# Mutating a minibinder against a Hymenobacter antitoxin

Target, an antitoxin from Hymenobacter: MTAIRKTPVATMVELMGGGNVIPQLVHNELDLLMVAVKGLSVQAVRTLQRRMQFSNKEISELLAISESTLARREQNKRALTRDEAEKTIQLSAVMAKGLEVFEEEDDFRHWLETDNVALGGIRPKDLLTSAIGRDQVRDLLGRIQYGIYS

Starting 70-residue binder: SEAEERVERRLRRELRWAAIQFLEAMWALEARGGTDEEPERVGERYSEDLRRAFRRYERRRRRGEDRDDQ

Computed backbone of the complex, before any changes:
């Protein structure tokens, strides 16, 4: 098994486009929140969307922004609002945790879309639209990681 | 060989998936404080899936060990 693993924060930055999209030096999640204050590019969203294979509708629902508004910001090279940037960062944290737990990205993506008895029979993906839901999915992934790797 | 590694990796992925499903079912049963027909039925199915995946992986690994012993 070839495992090329980065720190959780480094993985979050990669999911959002790496140094080309986030040129600031990022050591921790607080540094990413400062990136949100300074203005996170729409390209962070698009990179995350492509990596996780979210449709335009799905990423629009996850960020609570219309598809047309997101497209317009991208076309005009406008930064995300602070709230949108924070949601993007929180989503990347969930994705980074999932990629730690699953060896293959396809397995993680499949897990997100599978009804989950530990979540009362709903899909983990359907909880990602709220901060509480993102926390619950992140916590479940942590429990899985502990149960598999401990 | 690459073909053997690819098969072993696939079986390991299937085993991991089955283990995760089983763990999630067990946690759902614990949260309900006992027997509930739907979580219990799902748990039994995932337990059987896990046993099946483990047997496939174990058989493949044992075959590889037999070759290495030569």
């Amino acid at each position: 098994m070839t495992a090329i693993r980065k720190t959780p924060v480094a993985t979050m930055v990669e999911l959002m486009g790496g140094g080309n999209v986030i040129p600031q030096l990022v050591h921790n999640e607080l540094d990413l929140l400062m990136v949100a204050v300074k203005g996170l590019s729409v390209q962070a969203v698009r990179t995350l969307q492509r990596r996780m294979q979210f449709s335009n509708k799905e990423i629009s629902e996850l960020l609570a922004i219309s598809e047309s508004t997101l497209a317009r910001r991208e076309q005009n090279k406008r930064a995300l609002t602070r709230d949108e940037a924070e949601k993007t960062i929180q989503l990347s944290a969930v994705m980074a945790k999932g990629l730690e737990v699953f060896e293959e990205e396809d397995d993680f993506r499949h897990w997100l879309e599978t009804d989950n008895v530990a979540l009362g029979g709903i899909r983990p993906k359907d909880l990602l639209t709220s901060a509480i839901g993102r926390d619950q999915v992140r916590d479940l992934l942590g429990r899985i990681q502990y149960g598999i790797y401990s | 060989s690459e073909a053997e590694e690819r098969v072993e990796r696939r079986l390991r992925r299937e085993l991991r998936w089955a283990a995760i499903q089983f763990l999630e079912a067990m946690w759902a049963l614990e949260a309900r404080g006992g027997t509930d027909e739907e979580p219990e039925r799902v748990g039994e199915r995932y337990s059987e899936d896990l046993r099946r995946a483990f047997r496939r992986y174990e058989r493949r690994r044992r075959r590889g060990e037999d070759r290495d012993d030569q």

All structures and binding effects described here came from computation rather than measurement.

## R13D/A28I/V42I

R13D/A28I/V42I was predicted to be severely damaging, with no reliable placement on the target. In the baseline, R13 on the binder's first helix lay against target E104 and formed a salt bridge with D107, so aspartate probably brought like charges together. Isoleucine also added bulk where A28 met target V117, which V42 on the second helix only grazed.

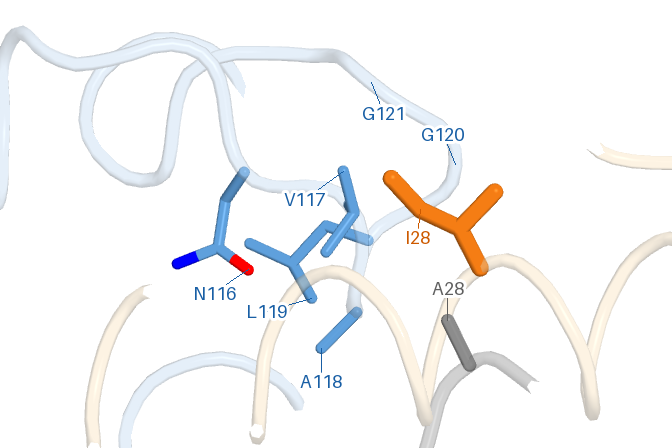
A28I overlaid on the baseline pose near target V117, with the old side chain gray, the new one orange and target residues blue. These views use one predicted model apiece and draw its polar contacts as dashes; the discussion ignores those that don't recur across predictions.

## R9Y/R13M/I20M

R9Y/R13M/I20M was computed to be highly unfavorable, leaving the binding mode uncertain. Binder R9 had only brushed target E104, but methionine at 13 could not replace the charge pairing with D107. I20M put a longer, flexible chain against target F102, I144 and I148, perhaps fitting that hydrophobic patch poorly.

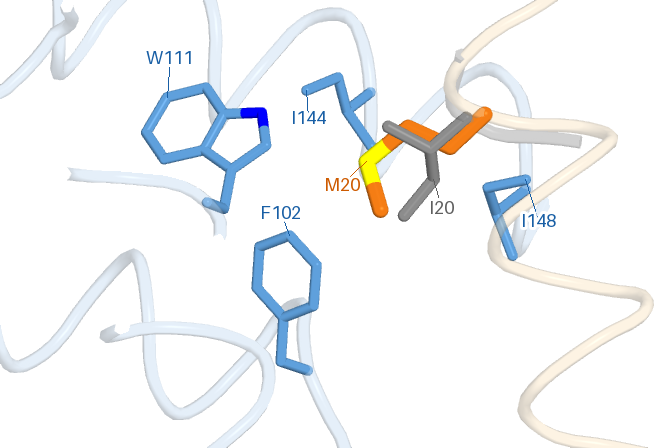
I20M overlaid on the baseline pose beside target F102, W111, I144 and I148.

## R13H/E24D/W27L/A28I

For R13H/E24D/W27L/A28I, the prediction was heavy damage and no dependable complex. Binder E24 had hydrogen-bonded to target W111 and N116, which the shorter aspartate might not reach. Leucine offered less surface than W27 had laid across target L140, R143 and I144, and the binder again lacked R13.

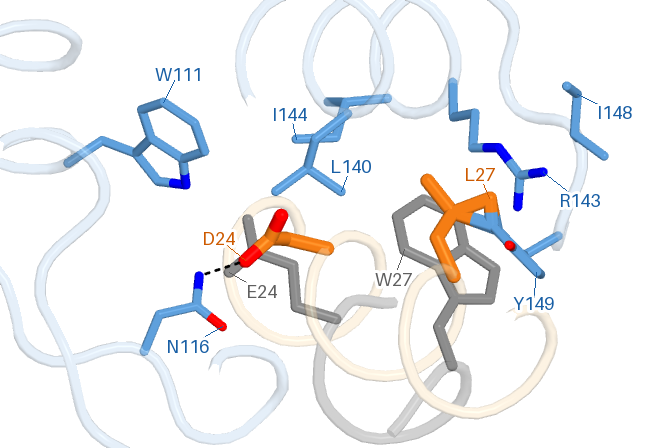
E24D and W27L with target W111, N116, L140, R143 and I144.

## E4A/E24Q/W27F/G43R

E4A/E24Q/W27F/G43R was predicted to be advantageous and became the baseline. Binder Q24 kept the hydrogen bonds to target W111 and N116 and the contact with A118, and added packing against I144. F27 covered the same residues as tryptophan. Binder E30 gained a salt bridge to target R143, while L23 shifted from target I148 to I144.

A neutral amide and a smaller ring may have suited this largely nonpolar surface, though their effects were not separated. Binder positions 4 and 43 made no lasting target contact.

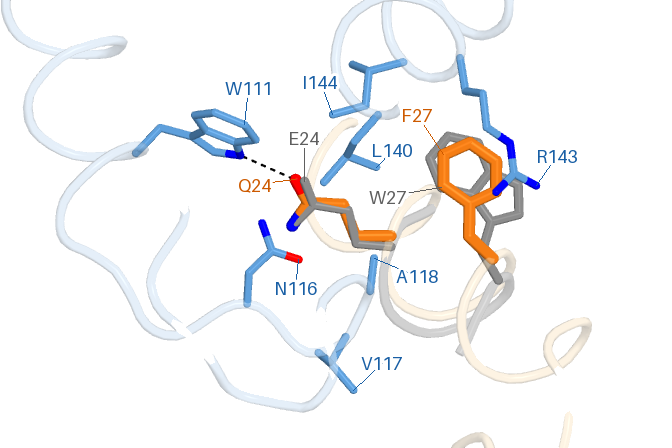
E24Q and W27F among target W111, N116, A118, L140, R143 and I144.

## R12F/L23I/Q24M

R12F/L23I/Q24M came out as strongly unfavorable in the computation, without a credible pose. Methionine lacked the amide through which binder Q24 bonded to target W111 and N116. Isoleucine, branched close to the backbone, may also have fitted worse than L23 against target I144 and G147. Binder R12 had had no regular partner.

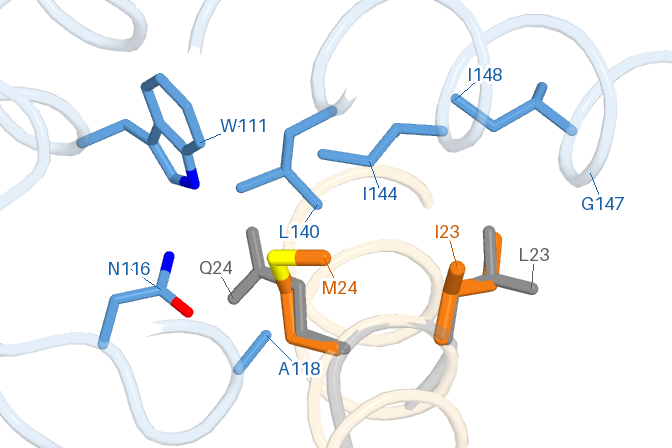
Q24M and L23I near target W111, N116, I144 and G147.

## R12E/R13Q/I20L

Severe damage was predicted for R12E/R13Q/I20L, which could not be placed with confidence. Removing both arginines and adding a glutamate plausibly weakened the attraction to the target's acidic E103, E104 and D107. Leucine preserved hydrophobicity at binder position 20 but changed the shape presented to target F102.

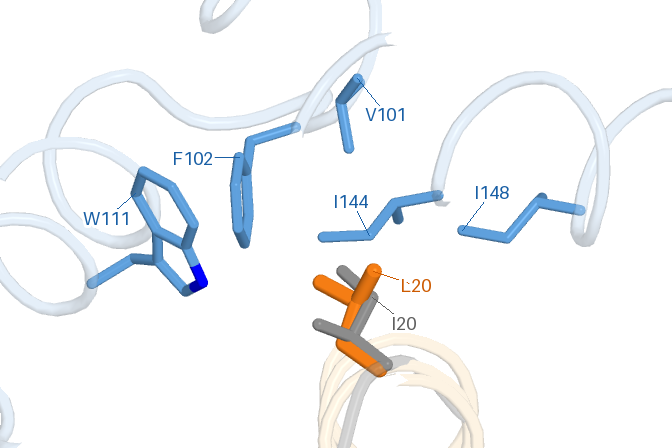
I20L overlaid on the baseline pose beside target F102, I144 and I148.

## I20V/F27H/A28R

I20V/F27H/A28R was computed to be very unfavorable, and no clear pose emerged. Histidine put a more polar ring where binder F27 met target L140 and I144, and arginine may have crowded target V117. Valine trimmed the side chain facing target F102, I144 and I148. Any of these could have contributed.

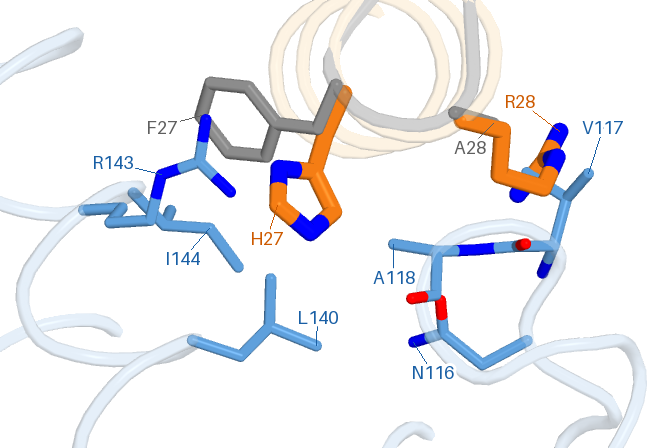
F27H and A28R overlaid on the baseline pose near target V117, L140, R143 and I144.

## R13E/I20W/Q24R

R13E/I20W/Q24R was predicted to be badly damaging, again without a trustworthy complex. Glutamate reversed the charge facing target D107. Tryptophan and arginine were probably too large for the spaces that binder I20 and Q24 had occupied by target F102 and W111.

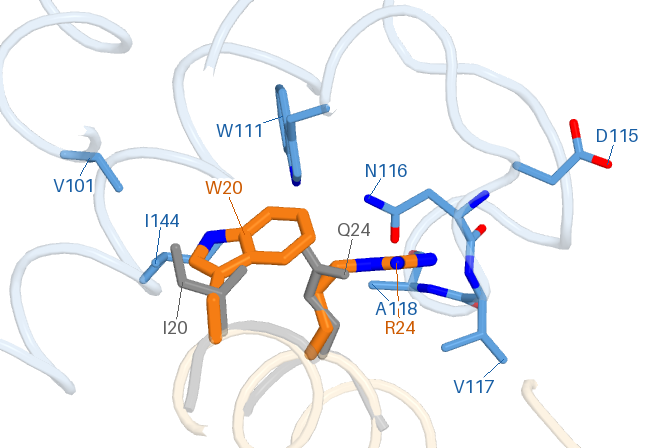
Q24R and I20W overlaid on the baseline pose near target W111, N116 and I144.

## R16F/L23F/Q24N/A28R

The computed effect of R16F/L23F/Q24N/A28R was deeply unfavorable, with the binder's position unresolved. Binder R16 had hydrogen-bonded to target Y149 and the V101 backbone, rested on F102 and paired with E103. Phenylalanine could supply none of those polar interactions. The other mutations shortened the amide at 24 and added bulk opposite target G147 and V117.

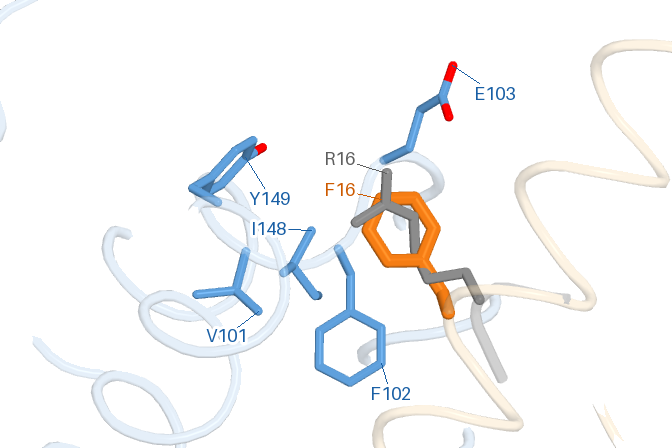
R16F with target V101, F102, E103, I148 and Y149.

## L11F/I20V/D66G

L11F/I20V/D66G was predicted to be tolerated, leaving the baseline unchanged. Binder V20 held on to target F102 and I144 but no longer reached I148. Binder R16 picked up that contact while losing its salt bridge to E103, and positions 11 and 66 stayed uninvolved. Valine alone therefore seemed an unlikely cause of the damage in I20V/F27H/A28R.

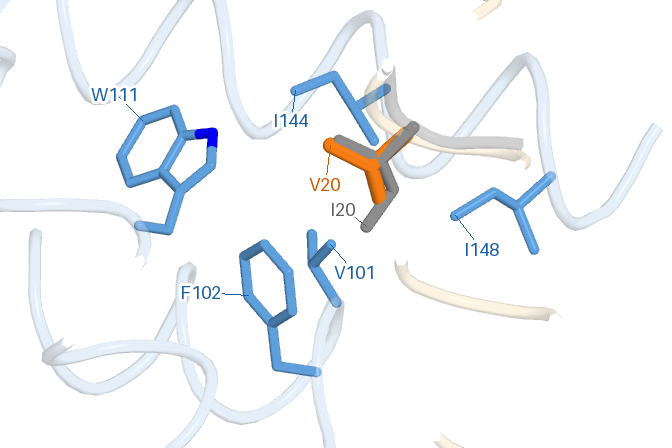
I20V beside target F102, I144 and I148.

## A19R/I20V/P39A

A19R/I20V/P39A was computed to be favorable and was carried forward. Binder A19 had made no sustained contact, whereas R19 reached the backbone of target G147, arginine being a good donor to an exposed carbonyl. V20 again ceded target I148 to R16.

Since I20V had appeared in a neutral mutant, the new hydrogen bond was a plausible source of the gain. However, removing the proline from the binder's second helix might also have helped its fold.

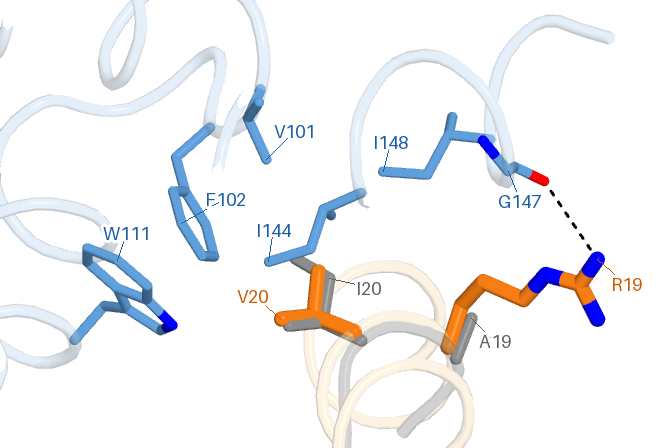
I20V and A19R near target F102, I144, G147 and I148.

## R19T/A25W/F27Q

R19T/A25W/F27Q was predicted to be highly damaging. Binder T19 lost the bond to target G147 and only skimmed I148. Q27 hydrogen-bonded to target R143 but abandoned L140 and I144, and the salt bridge from binder E30 disappeared. New packing of W25 on target V117 apparently did not compensate.

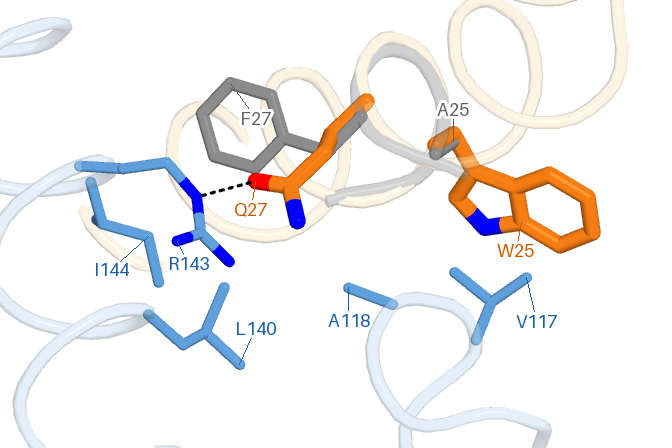
F27Q and A25W with target V117, L140, R143 and I144.

## E40A/E48R/Y57Q

The prediction for E40A/E48R/Y57Q was advantageous, making this mutant the baseline. All three positions lay on the binder's second helix, with no persistent target contact before or after. Binder R12 nevertheless gained a salt bridge to target E103. A more positive net charge might have suited that acidic region, but the contacts did not directly explain the gain.

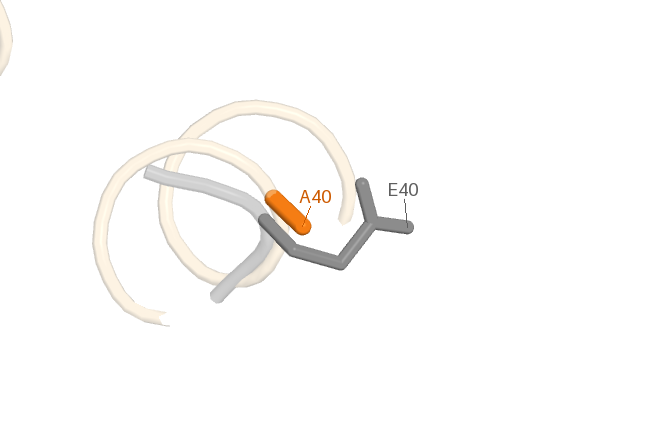
E40A, with no target residue near enough to draw.

## R12K/R19E/Q21E/Q24L

R12K/R19E/Q21E/Q24L was computed to be severely unfavorable and gave no convincing pose. Binder E19 could not donate a hydrogen bond to the target G147 backbone, nor could L24 bond to W111 and N116. Lysine kept the charge that had paired with target E103, while Q21E added negative charge at a position without a steady partner.

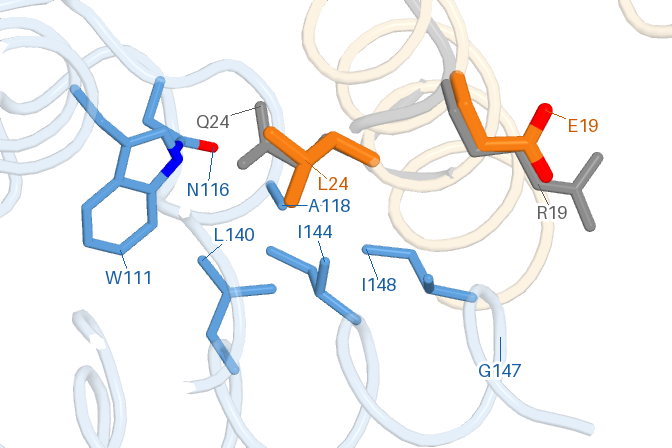
Q24L and R19E overlaid on the baseline pose near target W111, N116 and G147.

## R9S/L23R/Q24E

With R9S/L23R/Q24E, the predicted damage was large. Binder R23 touched target G147 but lost I144. F27 also lost I144, and E30 parted from target R143. E24 retained glutamine's contacts, and S9 gave up only a marginal one with target E104. This pointed toward the charged side chain at 23 upsetting hydrophobic packing, without isolating it.

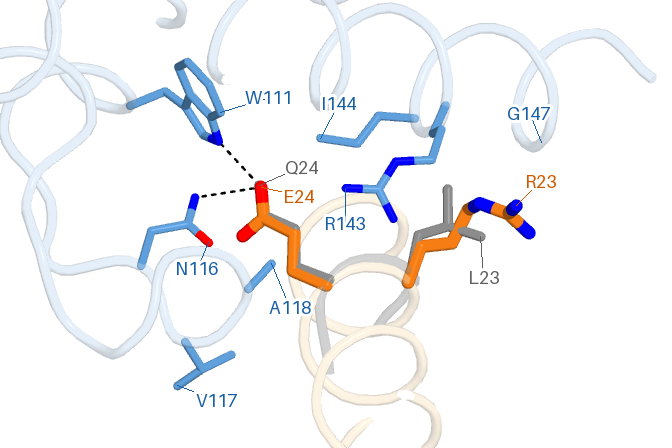
Q24E and L23R among target W111, N116, R143, I144 and G147.

## R51A/F54E/Q70D

R51A/F54E/Q70D was computed to be neutral and was not retained. Neither the second-helix positions 51 and 54 nor the binder's terminal residue engaged the target, before or after. The mutant was more negative, which argued against net charge alone governing the outcomes.

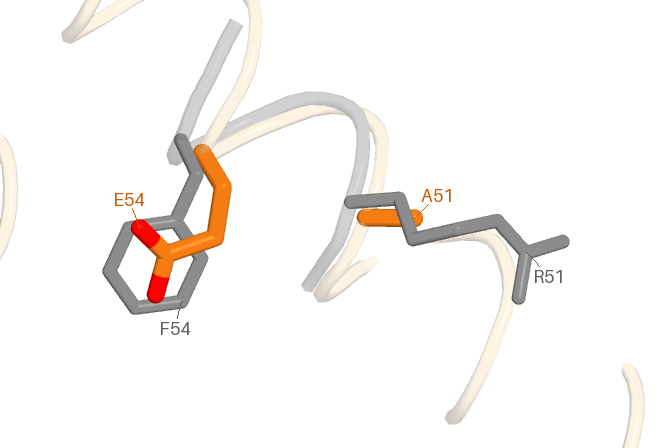
R51A and F54E, with no target residue within drawing range.

## R19A/Q21D/F27W

R19A/Q21D/F27W was predicted to be strongly damaging. Binder A19 touched target I148 but lost the G147 hydrogen bond, D21 found no partner, and W27 contacted the same residues as phenylalanine. Binder L23 lost target I144, R16 moved from I148 toward F102 and E103, and R13 shifted its packing from E104 to D107. Undoing two earlier mutations, alongside the new aspartate, seemed to have reseated the helix less well.

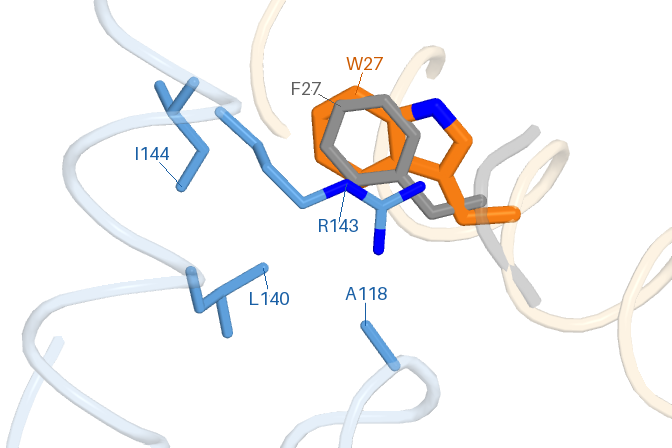
F27W beside target A118, L140, R143 and I144.

## R10L/E14N/R56T

R10L/E14N/R56T was predicted to be tolerated, and the baseline stood. Although positions 10 and 14 belonged to the binder's interface helix, they, like 56, formed no lasting target contact with either side chain.

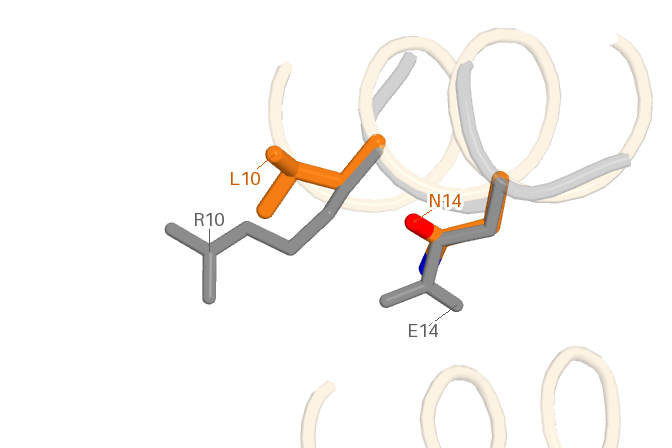
R10L and E14N, with no target residue close enough to show.

## The final design

The best design combined E4A/E24Q/W27F/G43R, A19R/I20V/P39A and E40A/E48R/Y57Q. It was computed to be far more favorable than the start, with a confidently modelled interface.

Final sequence: SEAAERVERRLRRELRWARVQFLQAMFALEARGGTDEEAARVRERYSRDLRRAFRRQERRRRRGEDRDDQ

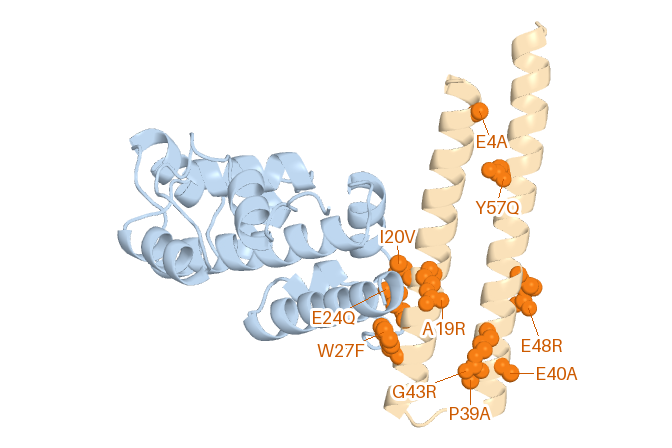
The final complex, with the target pale blue, the binder pale orange and side chains that differ from the start as orange spheres.

## What this target wants from a binder

The predictions favored an interface carried by the binder's first helix, with arginines at 12 and 13 facing target E103 and D107. Every mutant lacking R13 lost its pose, though each carried other mutations. Long hydrogen-bond donors were favored at 16, for target Y149 and the V101 backbone, and at 19, for the G147 backbone.

Hydrophobic packing came from binder W17, never mutated, on target F102, H110 and W111, and from valine or isoleucine at 20, leucine at 23 and phenylalanine at 27 around target I144. Glutamine at 24 bonded to target W111 and N116, as glutamate also could. A small alanine at 28 met target V117, and E30 paired with target R143.

The predictions disfavored mutants with acids at binder positions 13 or 19, bulk at 20 or 28, polar replacements at 23 or 27, or shorter or nonpolar side chains at 24. Positions away from the interface left more freedom. Because mutations always came in groups, these preferences remained inferences.